# Reshaping a nanobody interface against adenosylcobinamide kinase

The starting design is a 116-residue nanobody that sits across a loop and neighbouring helices of its target, adenosylcobinamide kinase from Bacillota. All structures and outcomes here are computed predictions, not measurements.

Target sequence: MVLVIGGTGSGKLDYVKSLGYSQEEIADGLIDGRSVVYHLQNIVFDDPDRAPELLDVLLEKEVVVCDEVGSGIIPLSARERQAREATGRLCIQLAKHASRVVRLVCGIPTVIKG

Starting nanobody: QVQLQESGGGLVQAGGSLRLSCAASGNTSRILFMGWYRQAPGKEREFVAGIGNISSSYADSVKGRFTISRDNAKNTVYLQMNSLKPEDTAVYYCAAYFFSDKKEYWGQGTQVTVSS

Predicted starting complex, target first:
């Protein structure tokens, strides 16, 4: 599994497509049978208390794409704070098991693991 | 184990509406997402719409025309299909995806036919 991280608008989707994934292979904001999970932070926001339960299904994906924790605006609600923290903890676990971690900054990919 | 029962398919004229239902039974507490997929003859199965705890997602081809919703008391997911086009003709499948379980469950499919 490859973990792709970066700030909002950092070029993560274009990077995934450059790896050869089609639009039909990318699950946006949900987890189904498709091989690429995009907007993981939105999936966590949907149910932050159950975010740790996502680990095993996410590790079976080819690519998981997530915004970096702490990018963007300071959260205004308890739910937004909880979801941000849960996303960060989940990404730590994903990075531990990932074969590769790629970080996007200004459209430039940097391999930070693998 | 989960069983998915689809209903609501049929024949409709272009511009018409249908509502599909997918009733889930069995161990439904571990469902992560439920969704609708469709397969036209000679084509691959494609995502139509999905629903999680509080969020929903749509394929670009159906945005603004289709609405997914859920009745938690009945463990039933609905797909309201408005402004139907002949291109929407397909077998529509309900699917369920689980937390911590790599298994996916599919309904039997329901035929939707849109005539011009």
């Amino acid at each position: 599994m490859v973990l792709v991280i970066g700030g909002t608008g950092s070029g993560k989707l274009d990077y995934v497509k450059s790896l050869g994934y089609s639009q039909e292979e990318i699950a946006d904001g949900l987890i189904d049978g498709r091989s690429v999970v995009y907007h993981l932070q939105n999936i966590v926001f949907d149910d932050p208390d159950r975010a740790p339960e996502l680990l095993d299904v996410l590790l079976e994906k080819e690519v998981v794409v997530c915004d970096e924790v702490g990018s963007g605006i300071i959260p205004l609600s308890a739910r937004e704070r909880q979801a941000r923290e849960a996303t960060g903890r989940l990404c730590i676990q994903l990075a531990k098991h990932a074969s590769r971690v790629v970080r996007l900054v200004c459209g430039i990919p940097t391999v930070i693991k693998g | 184990q989960v069983q998915l029962q689809e209903s609501g398919g049929g024949l409709v004229q272009a511009g018409g509406s249908l509502r599909l239902s997918c009733a889930a039974s069995g161990n439904t507490s571990r469902i992560l997402f439920m969704g609708w997929y469709r397969q036209a003859p000679g084509k691959e199965r494609e995502f139509v719409a999905g629903i999680g705890n509080i969020s929903s997602s749509y394929a670009d081809s159906v945005k603004g025309r289709f609405t997914i919703s859920r009745d938690n008391a009945k463990n039933t997911v609905y797909l309201q299909m408005n402004s139907l086009k002949p291109e929407d003709t397909a077998v529509y499948y309900c699917a369920a995806y689980f937390f911590s379980d790599k298994k996916e469950y599919w309904g039997q499919g329901t035929q939707v036919t849109v005539s011009s």

Numbering runs sequentially along each chain, not by an antibody scheme. In CDR1, L32 and F33 cover a hydrophobic patch formed by target L30, I31 and L54. CDR2 residues N53, I54 and S55 hydrogen-bond to target D46. In CDR3, Y97 rests on target D32, F99 lies along a helix, and K102 forms a salt bridge with target E60. Framework residues Y37 and F47 also meet the target loop.

Each step modifies the running best, and its substitutions carry forward only if it ranks better.

## Step 1: F33W

F33W ranks far worse. Phenylalanine sits against target L30, whereas the tryptophan design has no reliably predicted placement. The larger ring may not fit, though there are no contacts to confirm this.

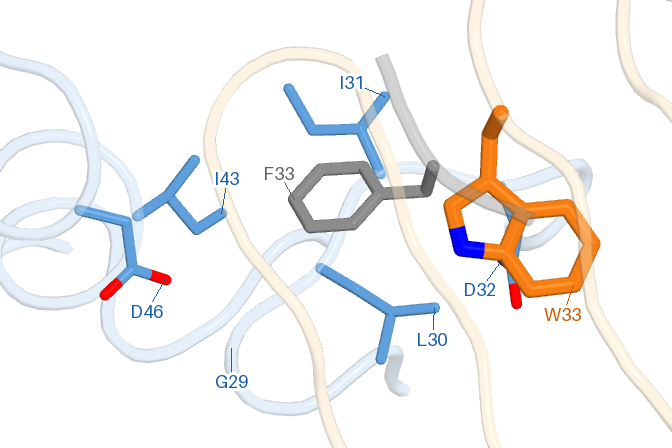
F33W near target L30, I31 and I43, with the old side chain gray, the new one orange and target residues blue. Throughout, dashed lines are the polar contacts of just the one model drawn; the text follows the consensus of the predictions, so the two can differ.

## Step 2: F99Y

F99Y leaves predicted affinity about the same. Tyrosine keeps the packing against target R50, E53 and L54 and adds a hydrogen bond to target D47. That bond may only repay the cost of taking the hydroxyl out of water.

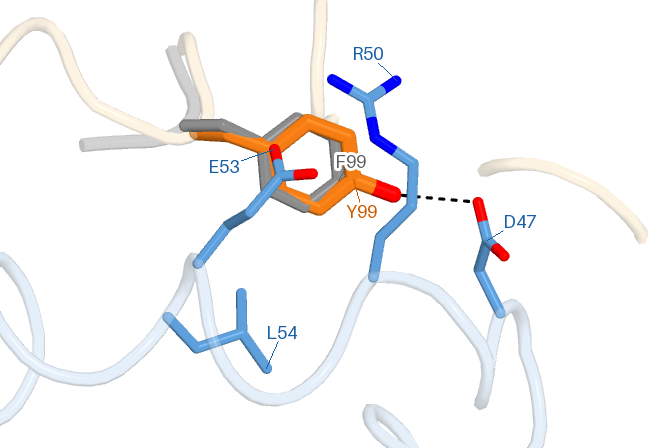
F99Y beside target D47, R50, E53 and L54.

## Step 3: I54Q/S57Y/Y97V/K102N

With I54Q/S57Y/Y97V/K102N, predicted affinity is far lower. The original residues contact target D46, D28, D32 and E60 respectively, and asparagine cannot preserve the lysine's salt bridge. The variant cannot be placed with confidence, and no single substitution can be blamed.

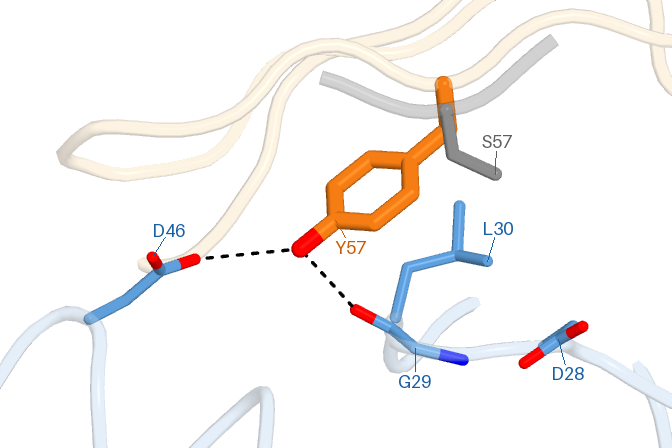
S57Y near target D28, G29, L30 and D46.

## Step 4: S55L

S55L ranks better and joins the running best. Leucine gives up serine's side-chain hydrogen bond to target D46, but keeps the backbone bond and packs against that residue. Covering this surface seems to be worth more than the polar contact.

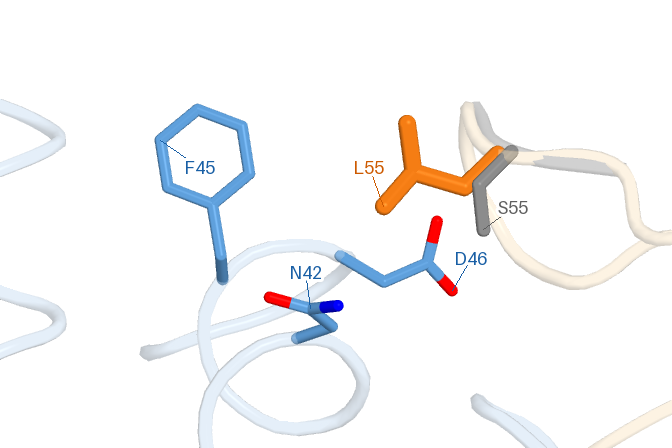
S55L beside target N42, F45 and D46.

## Step 5: L32M/F33Y/G52P/Y97F

The combination L32M/F33Y/G52P/Y97F ranks far worse. Methionine loses leucine's hold on target I31 and L54, and the ring at 33 shifts from target L30 to I31. Proline presses on target D46 while binder I54 stops doing so, and F97 still meets target D32. Lost hydrophobic packing is plausible, but the effects cannot be separated.

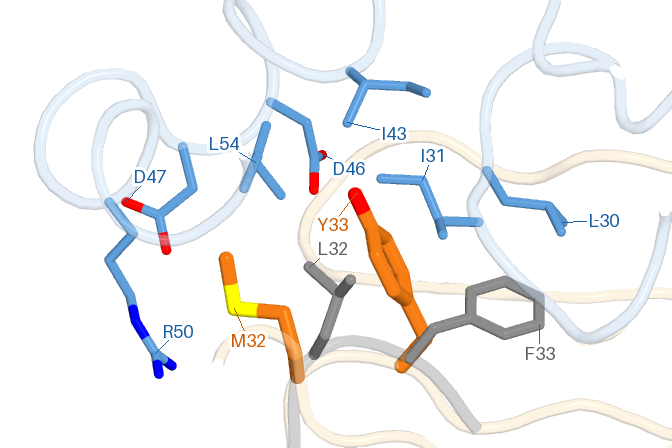
F33Y and L32M near target L30, I31 and L54.

## Step 6: G52Q

G52Q lowers predicted affinity. Glycine only grazes target D46, while glutamine packs against it and hydrogen-bonds to the backbone of target I43. Binder I54 loses its own packing on target D46, suggesting that the new side chain displaces a neighbour.

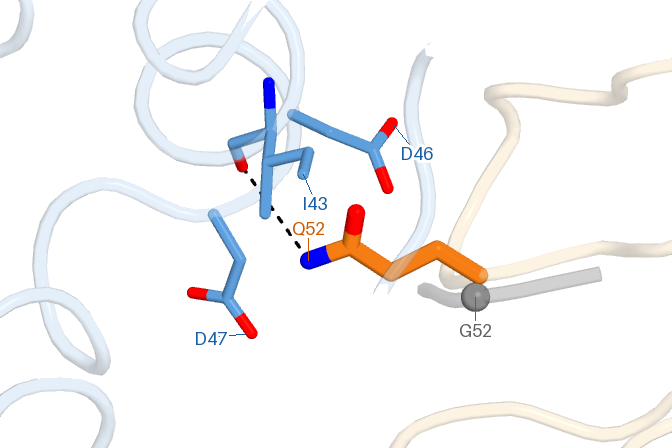
G52Q beside target I43, D46 and D47.

## Step 7: N53R

N53R ranks worse. Arginine preserves the hydrogen bonds to target D46 but no longer packs against it, and brings positive charge close to target R79. Repulsion may offset any attraction to the nearby aspartates.

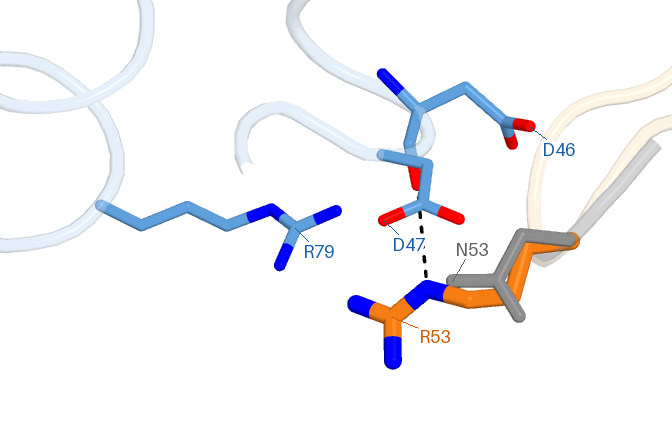
N53R with target D46, D47 and R79.

## Step 8: F99V

The ranking hardly moves with F99V. Valine still touches target E53 and L54 but not R50, and binder S29 loses its backbone hydrogen bond to that arginine. The aromatic ring appears dispensable.

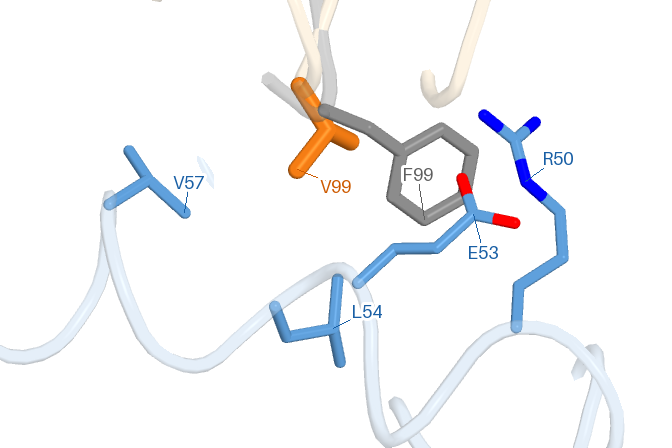
F99V near target R50, E53, L54 and V57.

## Step 9: F33T

Predicted affinity is higher with F33T, so the running best becomes F33T/S55L. Threonine keeps the contact with target L30, adds packing on target I31 and hydrogen-bonds to its backbone. Binder L55 gains contact with target G29, although binder I54 loses packing on target D46. A small polar side chain seems to suit this loop better than a ring.

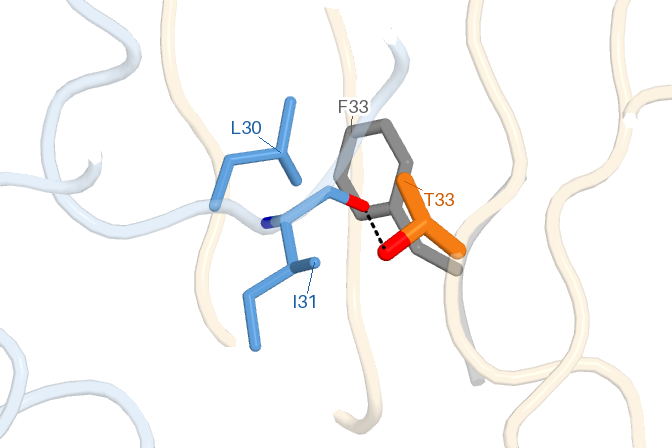
F33T beside target L30 and I31.

## Step 10: G52Q

On this new background, G52Q ranks far worse. Glycine scarcely reaches the target, while glutamine now packs against target L30 and bonds to the backbone of target I31. Binder T33 loses its packing on that isoleucine, and binder N53 trades a backbone hydrogen bond to target D46 for a side-chain one. Q52 and T33 may compete for space.

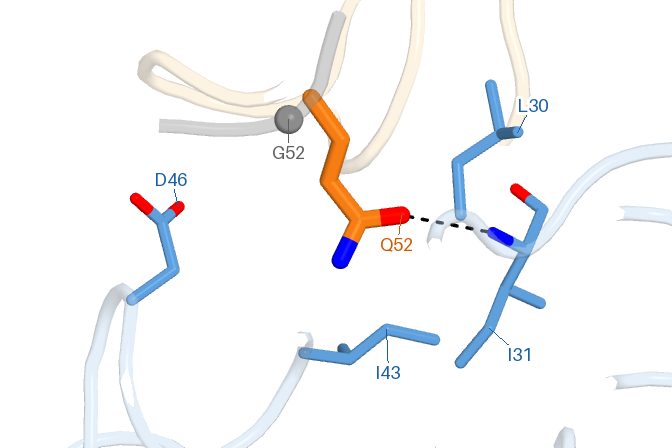
G52Q near target L30, I31, I43 and D46.

## Step 11: F99L

F99L makes little difference to predicted affinity. Leucine keeps target E53 and L54 and exchanges target R50 for V57. Binder L32, S57 and Y97 gain packing while T33 loses some, with no net benefit.

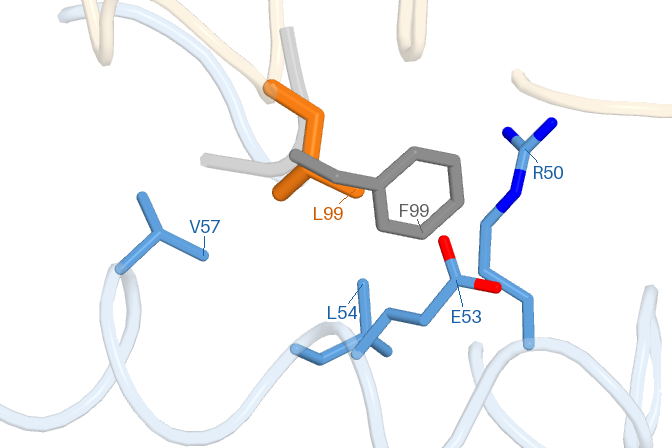
F99L beside target R50, E53, L54 and V57.

## Step 12: G52Q/I54N/F98L/F99L

G52Q/I54N/F98L/F99L ranks better, and all four substitutions carry forward. Q52 again engages target L30 and I31. N54 keeps isoleucine's backbone hydrogen bond to target D46 and adds one from its side chain, and binder N53 also gains a bond to that aspartate. Position 98 loses its faint contact with target V57, which is now L99's only packing partner.

Elsewhere, binder F47 gains a backbone bond to target E24, though binder E46 approaches that like charge. Binder R30 loses both its repulsive approach to target R50 and a salt bridge with target E53.

G52Q alone hurts and F99L alone is neutral, so context matters. The added bonding around target D46 may accommodate Q52, but no variant isolates I54N or F98L.

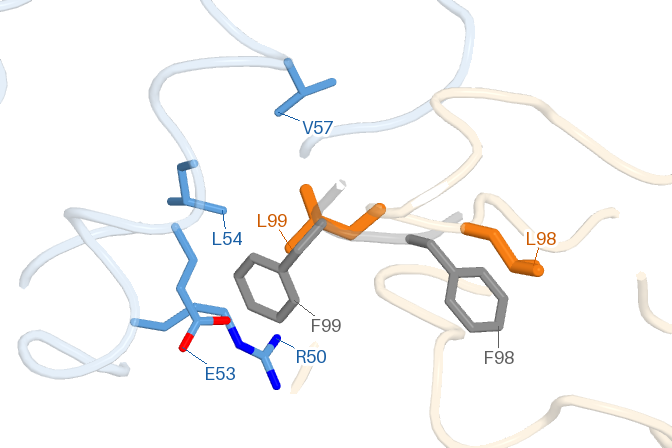
F99L and F98L near target R50, E53, L54 and V57.

## Step 13: Y97F

Y97F ranks level with the running best. Both rings lie against target I31, D32, G33 and V57, so the hydroxyl appears to contribute little.

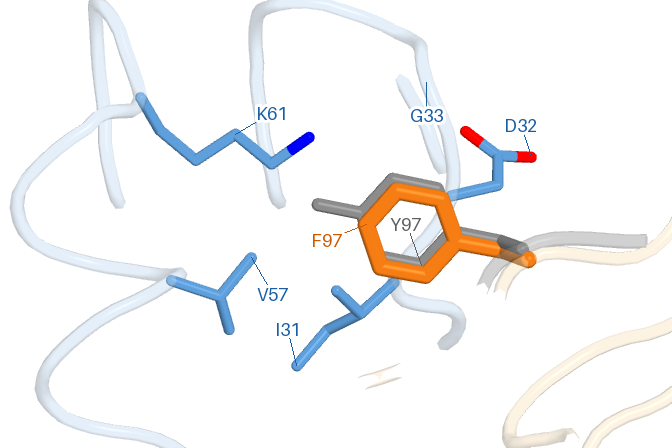
Y97F among target I31, D32, G33 and V57.

## Step 14: L32F

Predicted affinity holds steady with L32F. Like leucine, phenylalanine covers target I31, R50 and L54, and binder F47 gains contact with target L30. The site seems to accept extra bulk without rewarding it.

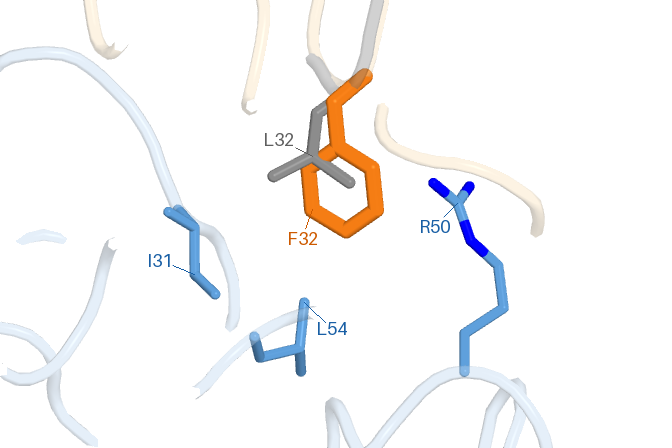
L32F beside target I31, R50 and L54.

## Step 15: L32I/T33F/G50A/L99I

L32I/T33F/G50A/L99I sends predicted affinity far lower. I32 loses most of leucine's packing, and F33 touches more of the target but lacks threonine's bond to the target I31 backbone. A50, like glycine, only brushes target L30, while position 99 moves from target V57 to E53. Binder F47 and N53 lose hydrogen bonds too. The CDR1 losses echo step 5, but neither step isolates a cause.

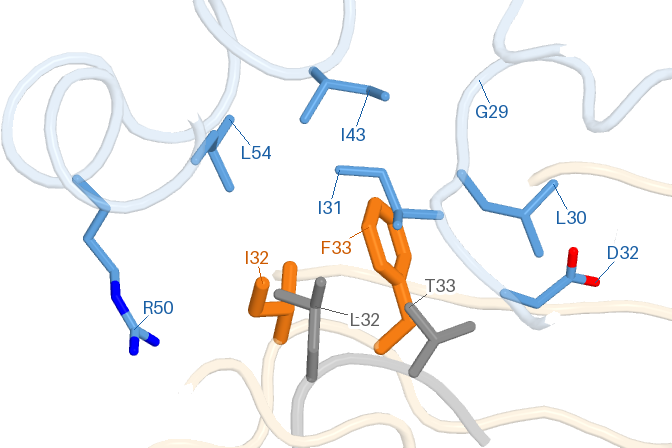
T33F and L32I near target L30, I31, R50 and L54.

## Step 16: E104Q

E104Q leaves the ranking essentially unchanged. Glutamine removes a negative charge near target D32, keeps the hydrogen bond to the target G33 backbone and adds packing there. The contacts do not explain why this brings no gain.

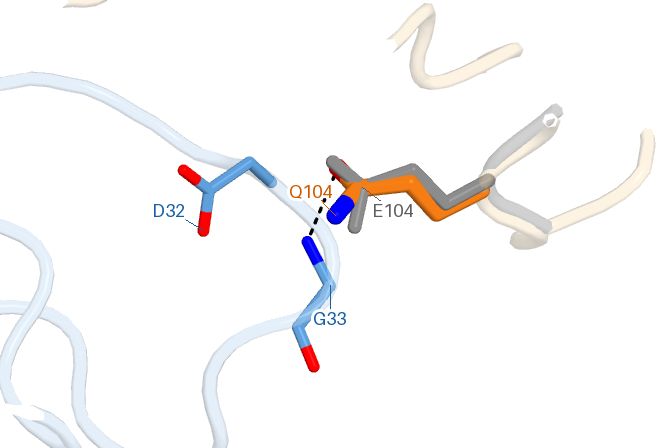
E104Q beside target D32 and G33.

## The final design: F33T/G52Q/I54N/S55L/F98L/F99L

The design from step 12 is the best overall. It ranks far better than the start, and its interface is predicted with confidence.

Final nanobody: QVQLQESGGGLVQAGGSLRLSCAASGNTSRILTMGWYRQAPGKEREFVAGIQNNLSSYADSVKGRFTISRDNAKNTVYLQMNSLKPEDTAVYYCAAYLLSDKKEYWGQGTQVTVSS

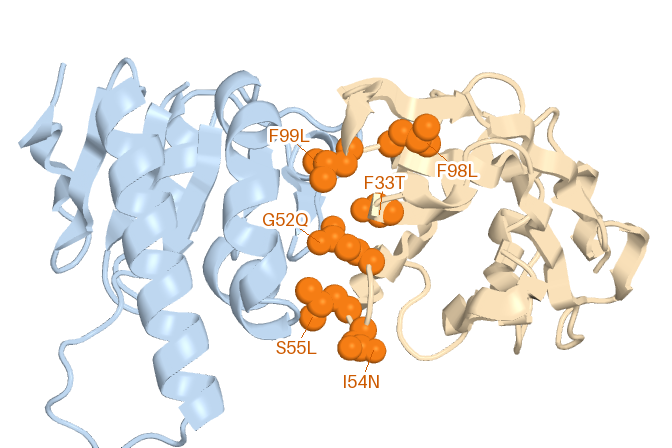
The final complex, with the target pale blue, the binder pale orange and side chains that differ from the start as orange spheres.

## What this target wants from a binder

The predictions favor close contact with the target's L30–I31 loop and hydrogen bonds around target D46. The clearest gains come from threonine at binder position 33, which bonds to the loop backbone, and leucine at 55, which covers target I43 and D46. Asparagines at 53 and 54 supply bonds to that aspartate, though N54 and Q52 are supported only as part of a combination.

Around this core, the predictions accept leucine or phenylalanine at binder position 32, tyrosine or phenylalanine at 97, and varied hydrophobic side chains at 99. Binder K102 retains its salt bridge with target E60, but is never tested alone.

They disfavor bulky rings at binder position 33, arginine at 53 near target R79, and glutamine at 52 introduced by itself.